Designing a minibinder against a DUF393 protein

The target is a DUF393 domain-containing protein from a marine sediment metagenome, possibly just one domain of it. Its site consists of helices and a loop, with aromatic and aliphatic side chains set among polar ones.

Target sequence: MRLTKFDETYIRANTKYFFGQKFITKEQCDSVMSWLKGKDDKEARILVVSWMRADAVWVEEMLPVAMRRFWYVAPLVFVGLKLIKRTLLKRVKELTSSSFKGVD

Starting design, a 90-residue helical minibinder: DLKDKLKKLDADEFEDVMKDIIKNLKKALKGSDDDDDDDDEIFKIIDDLMEIFFEMILDILKSGNYSDETQEKITAIFEYFNILRALRNA

Modelled complex:
Amino acid sequence: MRLTKFDETYIRANTKYFFGQKFITKEQCDSVMSWLKGKDDKEARILVVSWMRADAVWVEEMLPVAMRRFWYVAPLVFVGLKLIKRTLLKRVKELTSSSFKGVD
Amino acid sequence: DLKDKLKKLDADEFEDVMKDIIKNLKKALKGSDDDDDDDDEIFKIIDDLMEIFFEMILDILKSGNYSDETQEKITAIFEYFNILRALRNA
């Protein structure tokens, strides 16, 4: 499965956010941007899959916290975060389906 | 070096070490109620860990080793990166 614009935007947007928050250095941010631009789908696929998996877990853990903080729109927060989680996990499944050899 | 030690751990070992570190960071943040100076030092440790984690991910990707075990490790590093970020913003 090839990377789409969604996958690339996911990596770029999150990486720029981390740099803007000073969680990572400019060198680290530039390394990701250069790597994404110059690399095969294979290498970028591993990065995006790992990142999306971790973020899906985080979204589920933050759901009750976000609903409590934004109690006045809690049904919207619930639906929005559940949709984000489902989108991430569906995309992870699409990106990894060709190589997994698990047995039922 | 902490980065080198963490890089040698598999995903399960990494999780065990990080569970202890997160527990201690939460405890330290709780114990420094109104003391901003103590919180600043703890936040610096969190920020240093996040930079180290992102560098570990980059080092692994540059190595060209994409085994299932390595991918599980990268996922675990991202999971704890997210937990550290949540502590930073708490």

Every structure and effect described here is computed, and none rests on a binding measurement. Mutations are always in the binder, and each variant is built from and compared with the best design so far.

1. Asn82, in binder helix 4, hydrogen bonds to target Asp55 and rests against target Trp58. What happens on changing Asn82 to Asp? Predicted binding is far weaker, and no reliable bound structure emerges. The mutation probably replaces a hydrogen bond donor with a negative charge that repels Asp55.

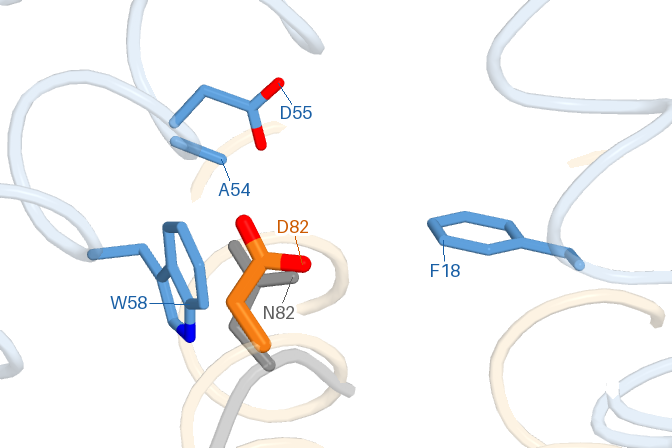
Asn82 to Asp near target Asp55 and Trp58, with the old side chain gray, the new one orange and target residues blue. These views use one predicted model apiece and draw its polar contacts as dashes; the text follows the consensus of the predictions, so the two can differ.

2. Phe78, also in helix 4, lies against the target's Leu47, Ser50, Trp51 and Ala54. How does Phe78 to Tyr fare? It is predicted to be strongly deleterious, leaving the binder's placement uncertain. This largely nonpolar patch may offer the added hydroxyl neither room nor a partner.

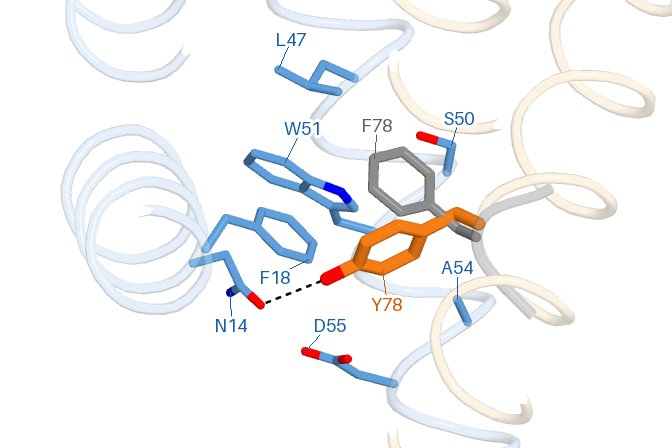
Phe78 to Tyr among target Leu47, Ser50, Trp51 and Ala54.

3. In helix 3, Leu58 contacts target Gln28, while Lys62 grazes target Ser31. What follows from Leu58 to Gln with Lys62 to Ser? The variant is expected to be a much weaker binder, with no dependable docking position. Losing leucine's nonpolar surface is a plausible cause, but the two effects cannot be separated.

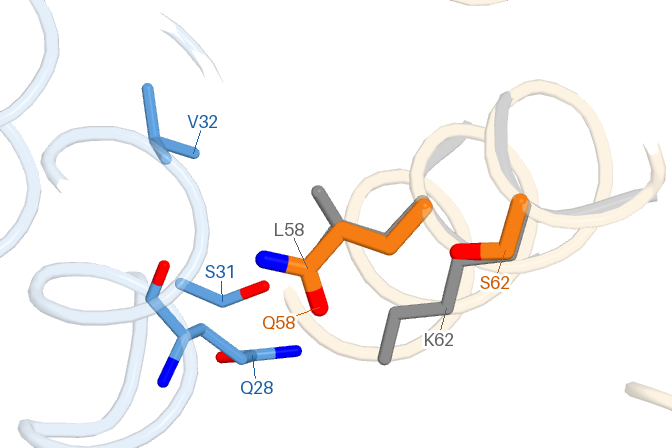
Leu58 to Gln and Lys62 to Ser near target Gln28, Ser31 and Val32.

4. Ala86, in helix 4, only brushes target Trp58. What does Ala86 to Asp do? Predicted binding is improved, and the mutation is carried forward. Asp86 lies against Trp58 and hydrogen bonds to it, presumably through the indole NH. That gain seems to outweigh binder Arg85 losing contact with target Phe18.

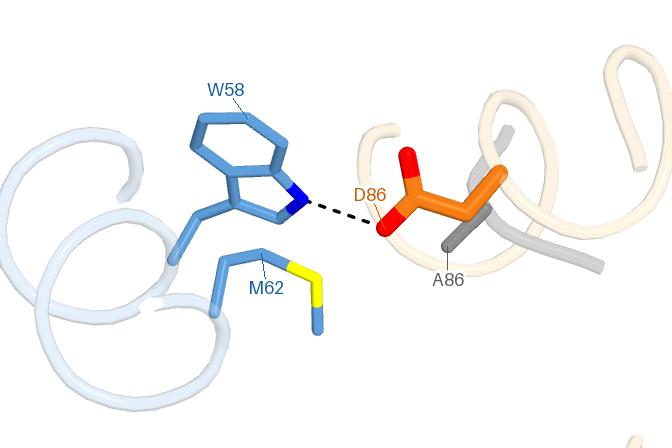
Ala86 to Asp beside target Trp58 and Met62.

5. Phe54, in helix 3, sits against target Ile24, Gln28, Val32 and Trp51. Binder Phe81 touches target Phe18 and Ile24, and Asn82 still bonds to target Asp55. What comes of combining Phe54 to Asp, Phe81 to Tyr and Asn82 to Phe? The predicted effect is strongly negative, and the complex cannot be modelled with confidence. Burying a charge and removing a hydrogen bond donor could both be costly, though no mutation is isolated.

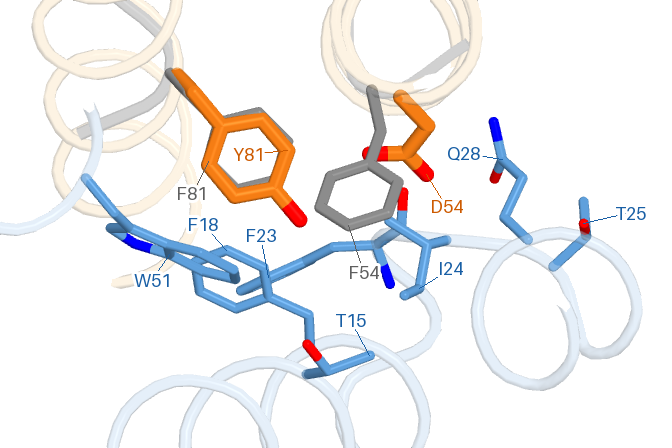
Phe54 to Asp and Phe81 to Tyr near target Phe18, Ile24, Gln28 and Trp51.

6. Near the end of helix 4, Arg88 skims target Phe23, and Asn89 skims target Tyr17 and Phe23. What if Arg88 to Leu and Asn89 to His accompany Phe54 to Val, in the hydrophobic cluster around target Trp51? Predicted binding is greatly reduced, without a convincing bound arrangement. Valine may be too small to fill the ring's space, although the other mutations could contribute.

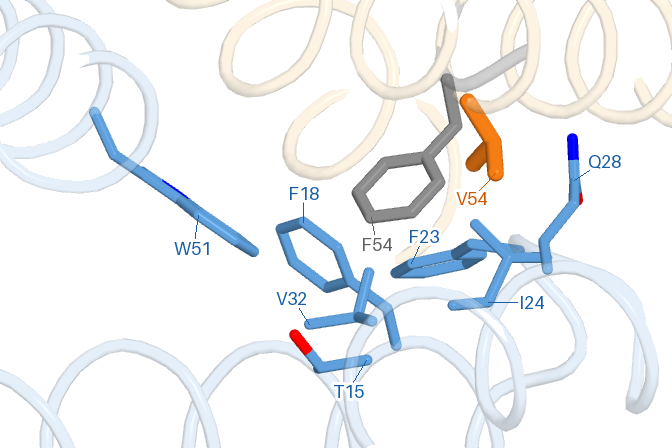
Phe54 to Val near target Ile24, Gln28, Val32 and Trp51.

7. In helix 4, Asp68 has no lasting target contact, whereas Glu79 leans on target Ala54 and Val57. How do Asp68 to Leu and Glu79 to Ala perform together? Predicted binding is weaker. Leu68 stays clear of the target, and Ala79 scarcely reaches Ala54, so lost packing may be responsible.

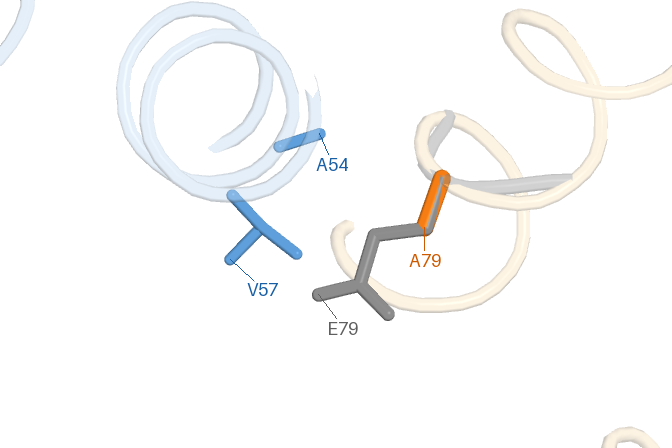
Glu79 to Ala opposite target Ala54 and Val57.

8. Ile22 belongs to binder helix 2 and makes no persistent contact with the target. What is the effect of Ile22 to Ala? The mutation is predicted to be highly deleterious, and the model finds no trustworthy complex. Interface contacts do not explain this; the isoleucine may support the binder's own fold.

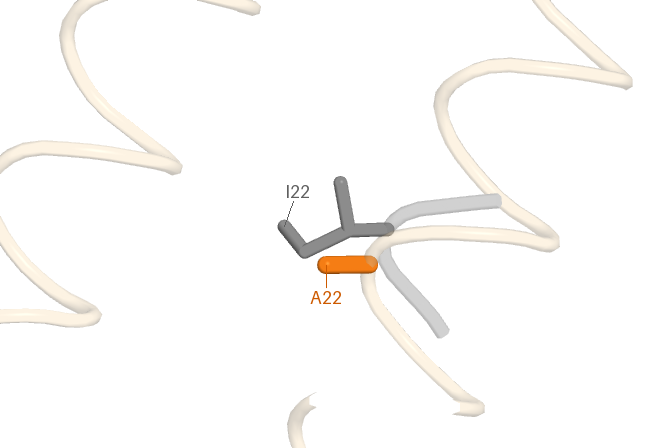
Ile22 to Ala, with no target residue close enough to draw.

9. Glu55, in helix 3, hydrogen bonds to target Gln28, Phe78 covers the patch around target Trp51, and Arg88 lightly touches target Phe23. Where do Glu55 to Met, Phe78 to Asn and Arg88 to Lys lead? This variant is expected to be a far weaker binder, and its placement is unresolved. Giving up both a hydrogen bond and an aromatic ring is a likely reason, with each one's share unknown.

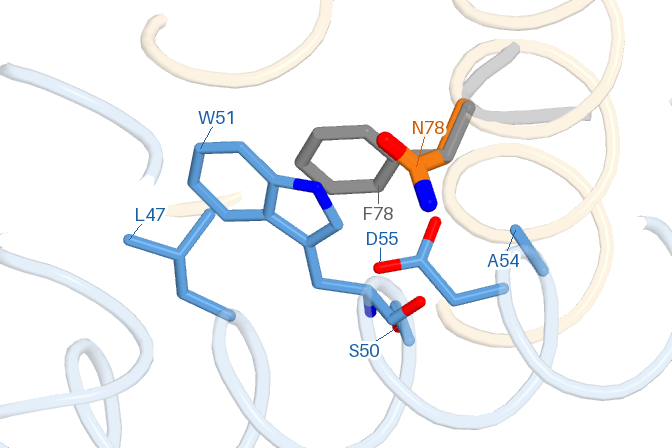
Phe78 to Asn near target Leu47, Ser50, Trp51 and Ala54.

10. Glu51, in helix 3, touches target Thr25 and makes a backbone hydrogen bond to target Gln28. Glu72, in helix 4, has no steady partner on the target. What about Glu51 to Lys with Glu72 to Asp? The predicted effect is positive, and both are kept. Lys51 retains the old contacts, adds packing against target Ile24 and hydrogen bonds to the backbone of target Lys22. Asp72 gains no steady contact, which points to the lysine without proving it responsible.

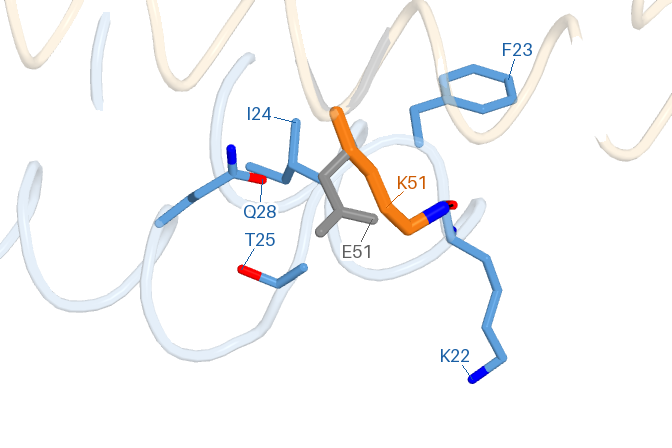
Glu51 to Lys beside target Lys22, Phe23, Ile24, Thr25 and Gln28.

11. Lys51 now runs along the target loop from Lys22 to Thr25. How does Lys51 to Leu compare? Predicted binding is much weaker. Leucine keeps target Ile24 and the backbone bond to target Gln28, but loses Thr25 and the bond to Lys22, while binder Lys62 parts from target Trp35. The loop appears to prefer a long side chain with a donor at its tip.

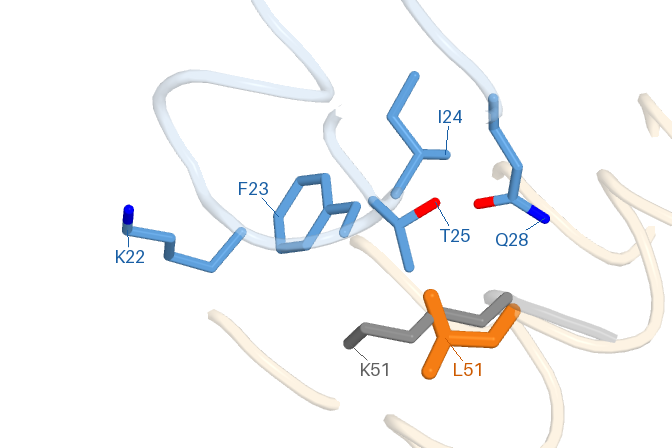
Lys51 to Leu beside target Lys22, Ile24, Thr25 and Gln28.

12. Asp47, in helix 3, just reaches target Phe23, and Glu55 bonds to target Gln28. What results from Asp47 to Ile with Glu55 to Asp? Predicted binding is sharply reduced. The binder shifts, bringing Ile47 to target Phe6 and Thr9, and Asp55 into hydrogen bonds with target Tyr17. These apparently fail to compensate as binder Lys51 loses target Lys22, and binder Leu61 and Tyr66 lose target Glu43.

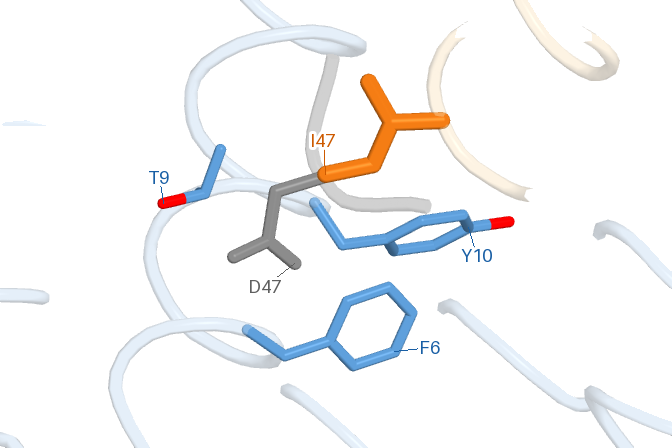
Asp47 to Ile with target Phe6, Thr9 and Tyr10.

13. Gln71, in helix 4, rests on target Ile46. What difference does Gln71 to Tyr make? It is predicted to be about neutral and is not kept. The ring contacts target Ile46 and Val49, and binder Asp72 forms a salt bridge with target Arg53. Extra contacts do not always bring a predicted gain.

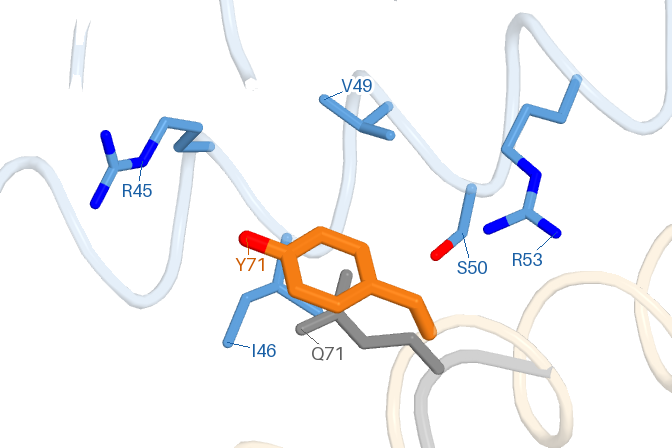
Gln71 to Tyr near target Ile46, Val49 and Arg53.

14. Phe81 touches target Phe18 and Ile24, Glu79 touches target Ala54 and Val57, and Asp68 has no steady contact. What happens when Phe81 to Val joins Asp68 to Leu and Glu79 to Ala? The variant is expected to be a stronger binder, and all three are carried forward. Val81 keeps only Phe18, Ala79 grazes Ala54, and Leu68 remains free.

Elsewhere, binder Lys51 gains target Phe23, Asp72 pairs with target Arg53, Arg85 trades target Phe23 for Tyr17, and Phe78 loses target Ala54. The smaller valine may let the helices settle differently. Since the other two mutations lowered predicted binding in variant 7, it is the likely contributor, but positions 51 and 72 have also changed since then.

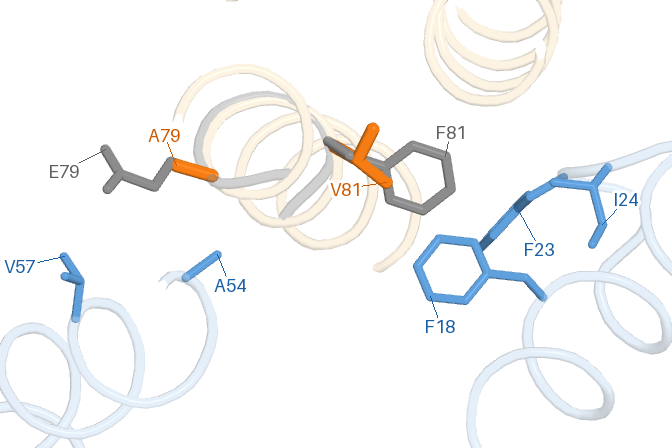
Phe81 to Val and Glu79 to Ala near target Phe18, Ile24, Ala54 and Val57.

15. Asp47 still makes only glancing contact with target Phe23. What does Asp47 to Ile do alone? The predicted effect is strongly negative, with no credible bound structure. So slight a contact does not explain this, but together with variant 12 it suggests that a hydrophobic side chain here disturbs the docking.

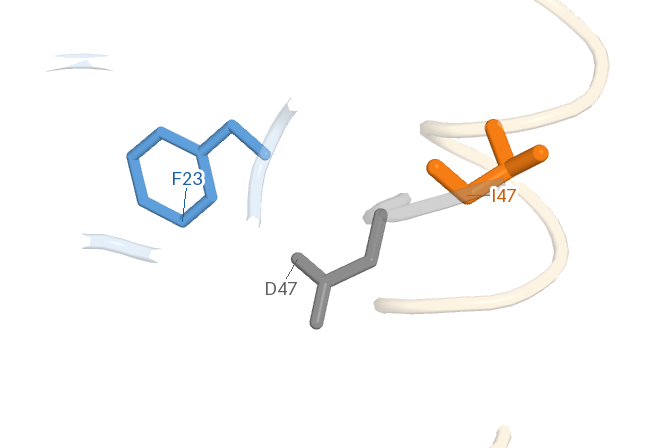
Asp47 to Ile near target Phe23.

16. Binder Leu58 lies against target Gln28 and Trp35, Gln71 against target Ile46, and Ile74 against target Ser50. How do Leu58 to Ile, Gln71 to Met and Ile74 to Thr fare together? Predicted binding is far weaker, and the binder cannot be placed reliably. Isoleucine and threonine may fit these surfaces poorly, but no single cause can be assigned.

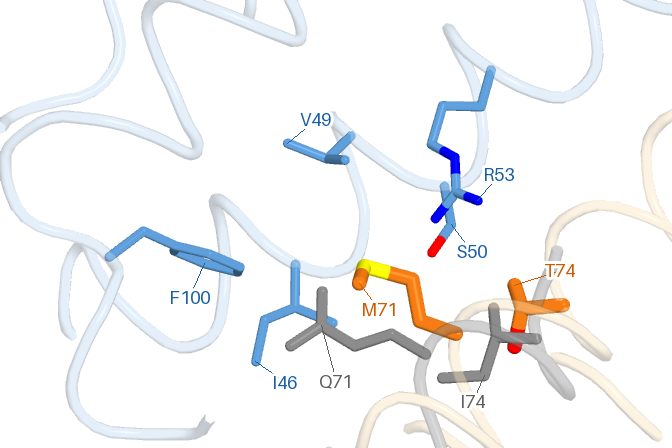
Gln71 to Met and Ile74 to Thr near target Ile46, Val49 and Ser50.

17. Lys19, in helix 2, has no lasting contact with the target. What comes of reversing its charge with Lys19 to Asp? Predicted binding is essentially unchanged, and the lysine stays. Asp19 also makes no steady contact, consistent with a position facing solvent.

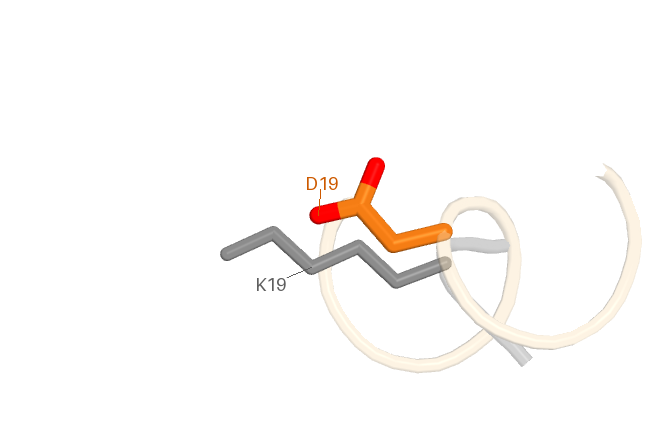
Lys19 to Asp, with no target residue close enough to draw.

The best design overall is variant 14, carrying Glu51 to Lys, Asp68 to Leu, Glu72 to Asp, Glu79 to Ala, Phe81 to Val and Ala86 to Asp. Its predicted binding is far stronger than the starting design's, and its interface is modelled with confidence.

Final sequence: DLKDKLKKLDADEFEDVMKDIIKNLKKALKGSDDDDDDDDEIFKIIDDLMKIFFEMILDILKSGNYSLETQDKITAIFAYVNILRDLRNA

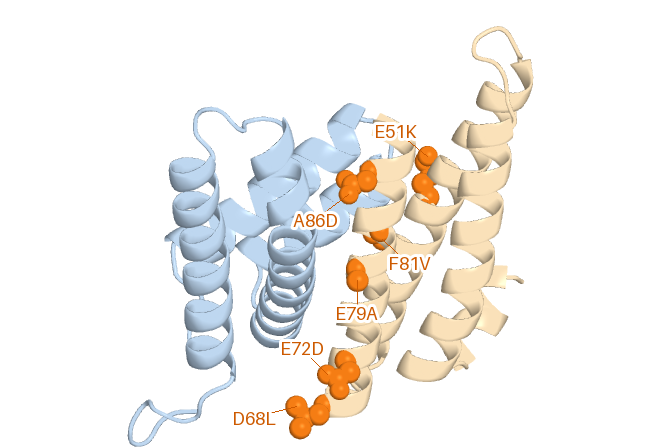
The final complex, with the target pale blue, the binder pale orange and side chains that differ from the start as orange spheres.

The predictions favor a hydrophobic center presented by helices 3 and 4. Binder Phe54 and Phe78 meet target Trp51, Leu58 and Leu61 meet target Trp35, and a compact Val81 meets target Phe18. The evidence is most direct for Phe78, since positions 54, 58 and 81 changed only in combinations and 61 is untested.

Around this center, they favor matched polar groups: binder Lys51 donating to the backbone of target Lys22, neutral Asn82 facing target Asp55, and Asp86 accepting from target Trp58. Binder Glu55, Tyr66 and Asp72 add polar links to target Gln28, Glu43 and Arg53, respectively, though their separate value is unknown.

They disfavor an acid at binder position 82, a hydroxyl on the ring at 78, leucine at 51, isoleucine at 47 and trimming Ile22, even though it sits away from the interface.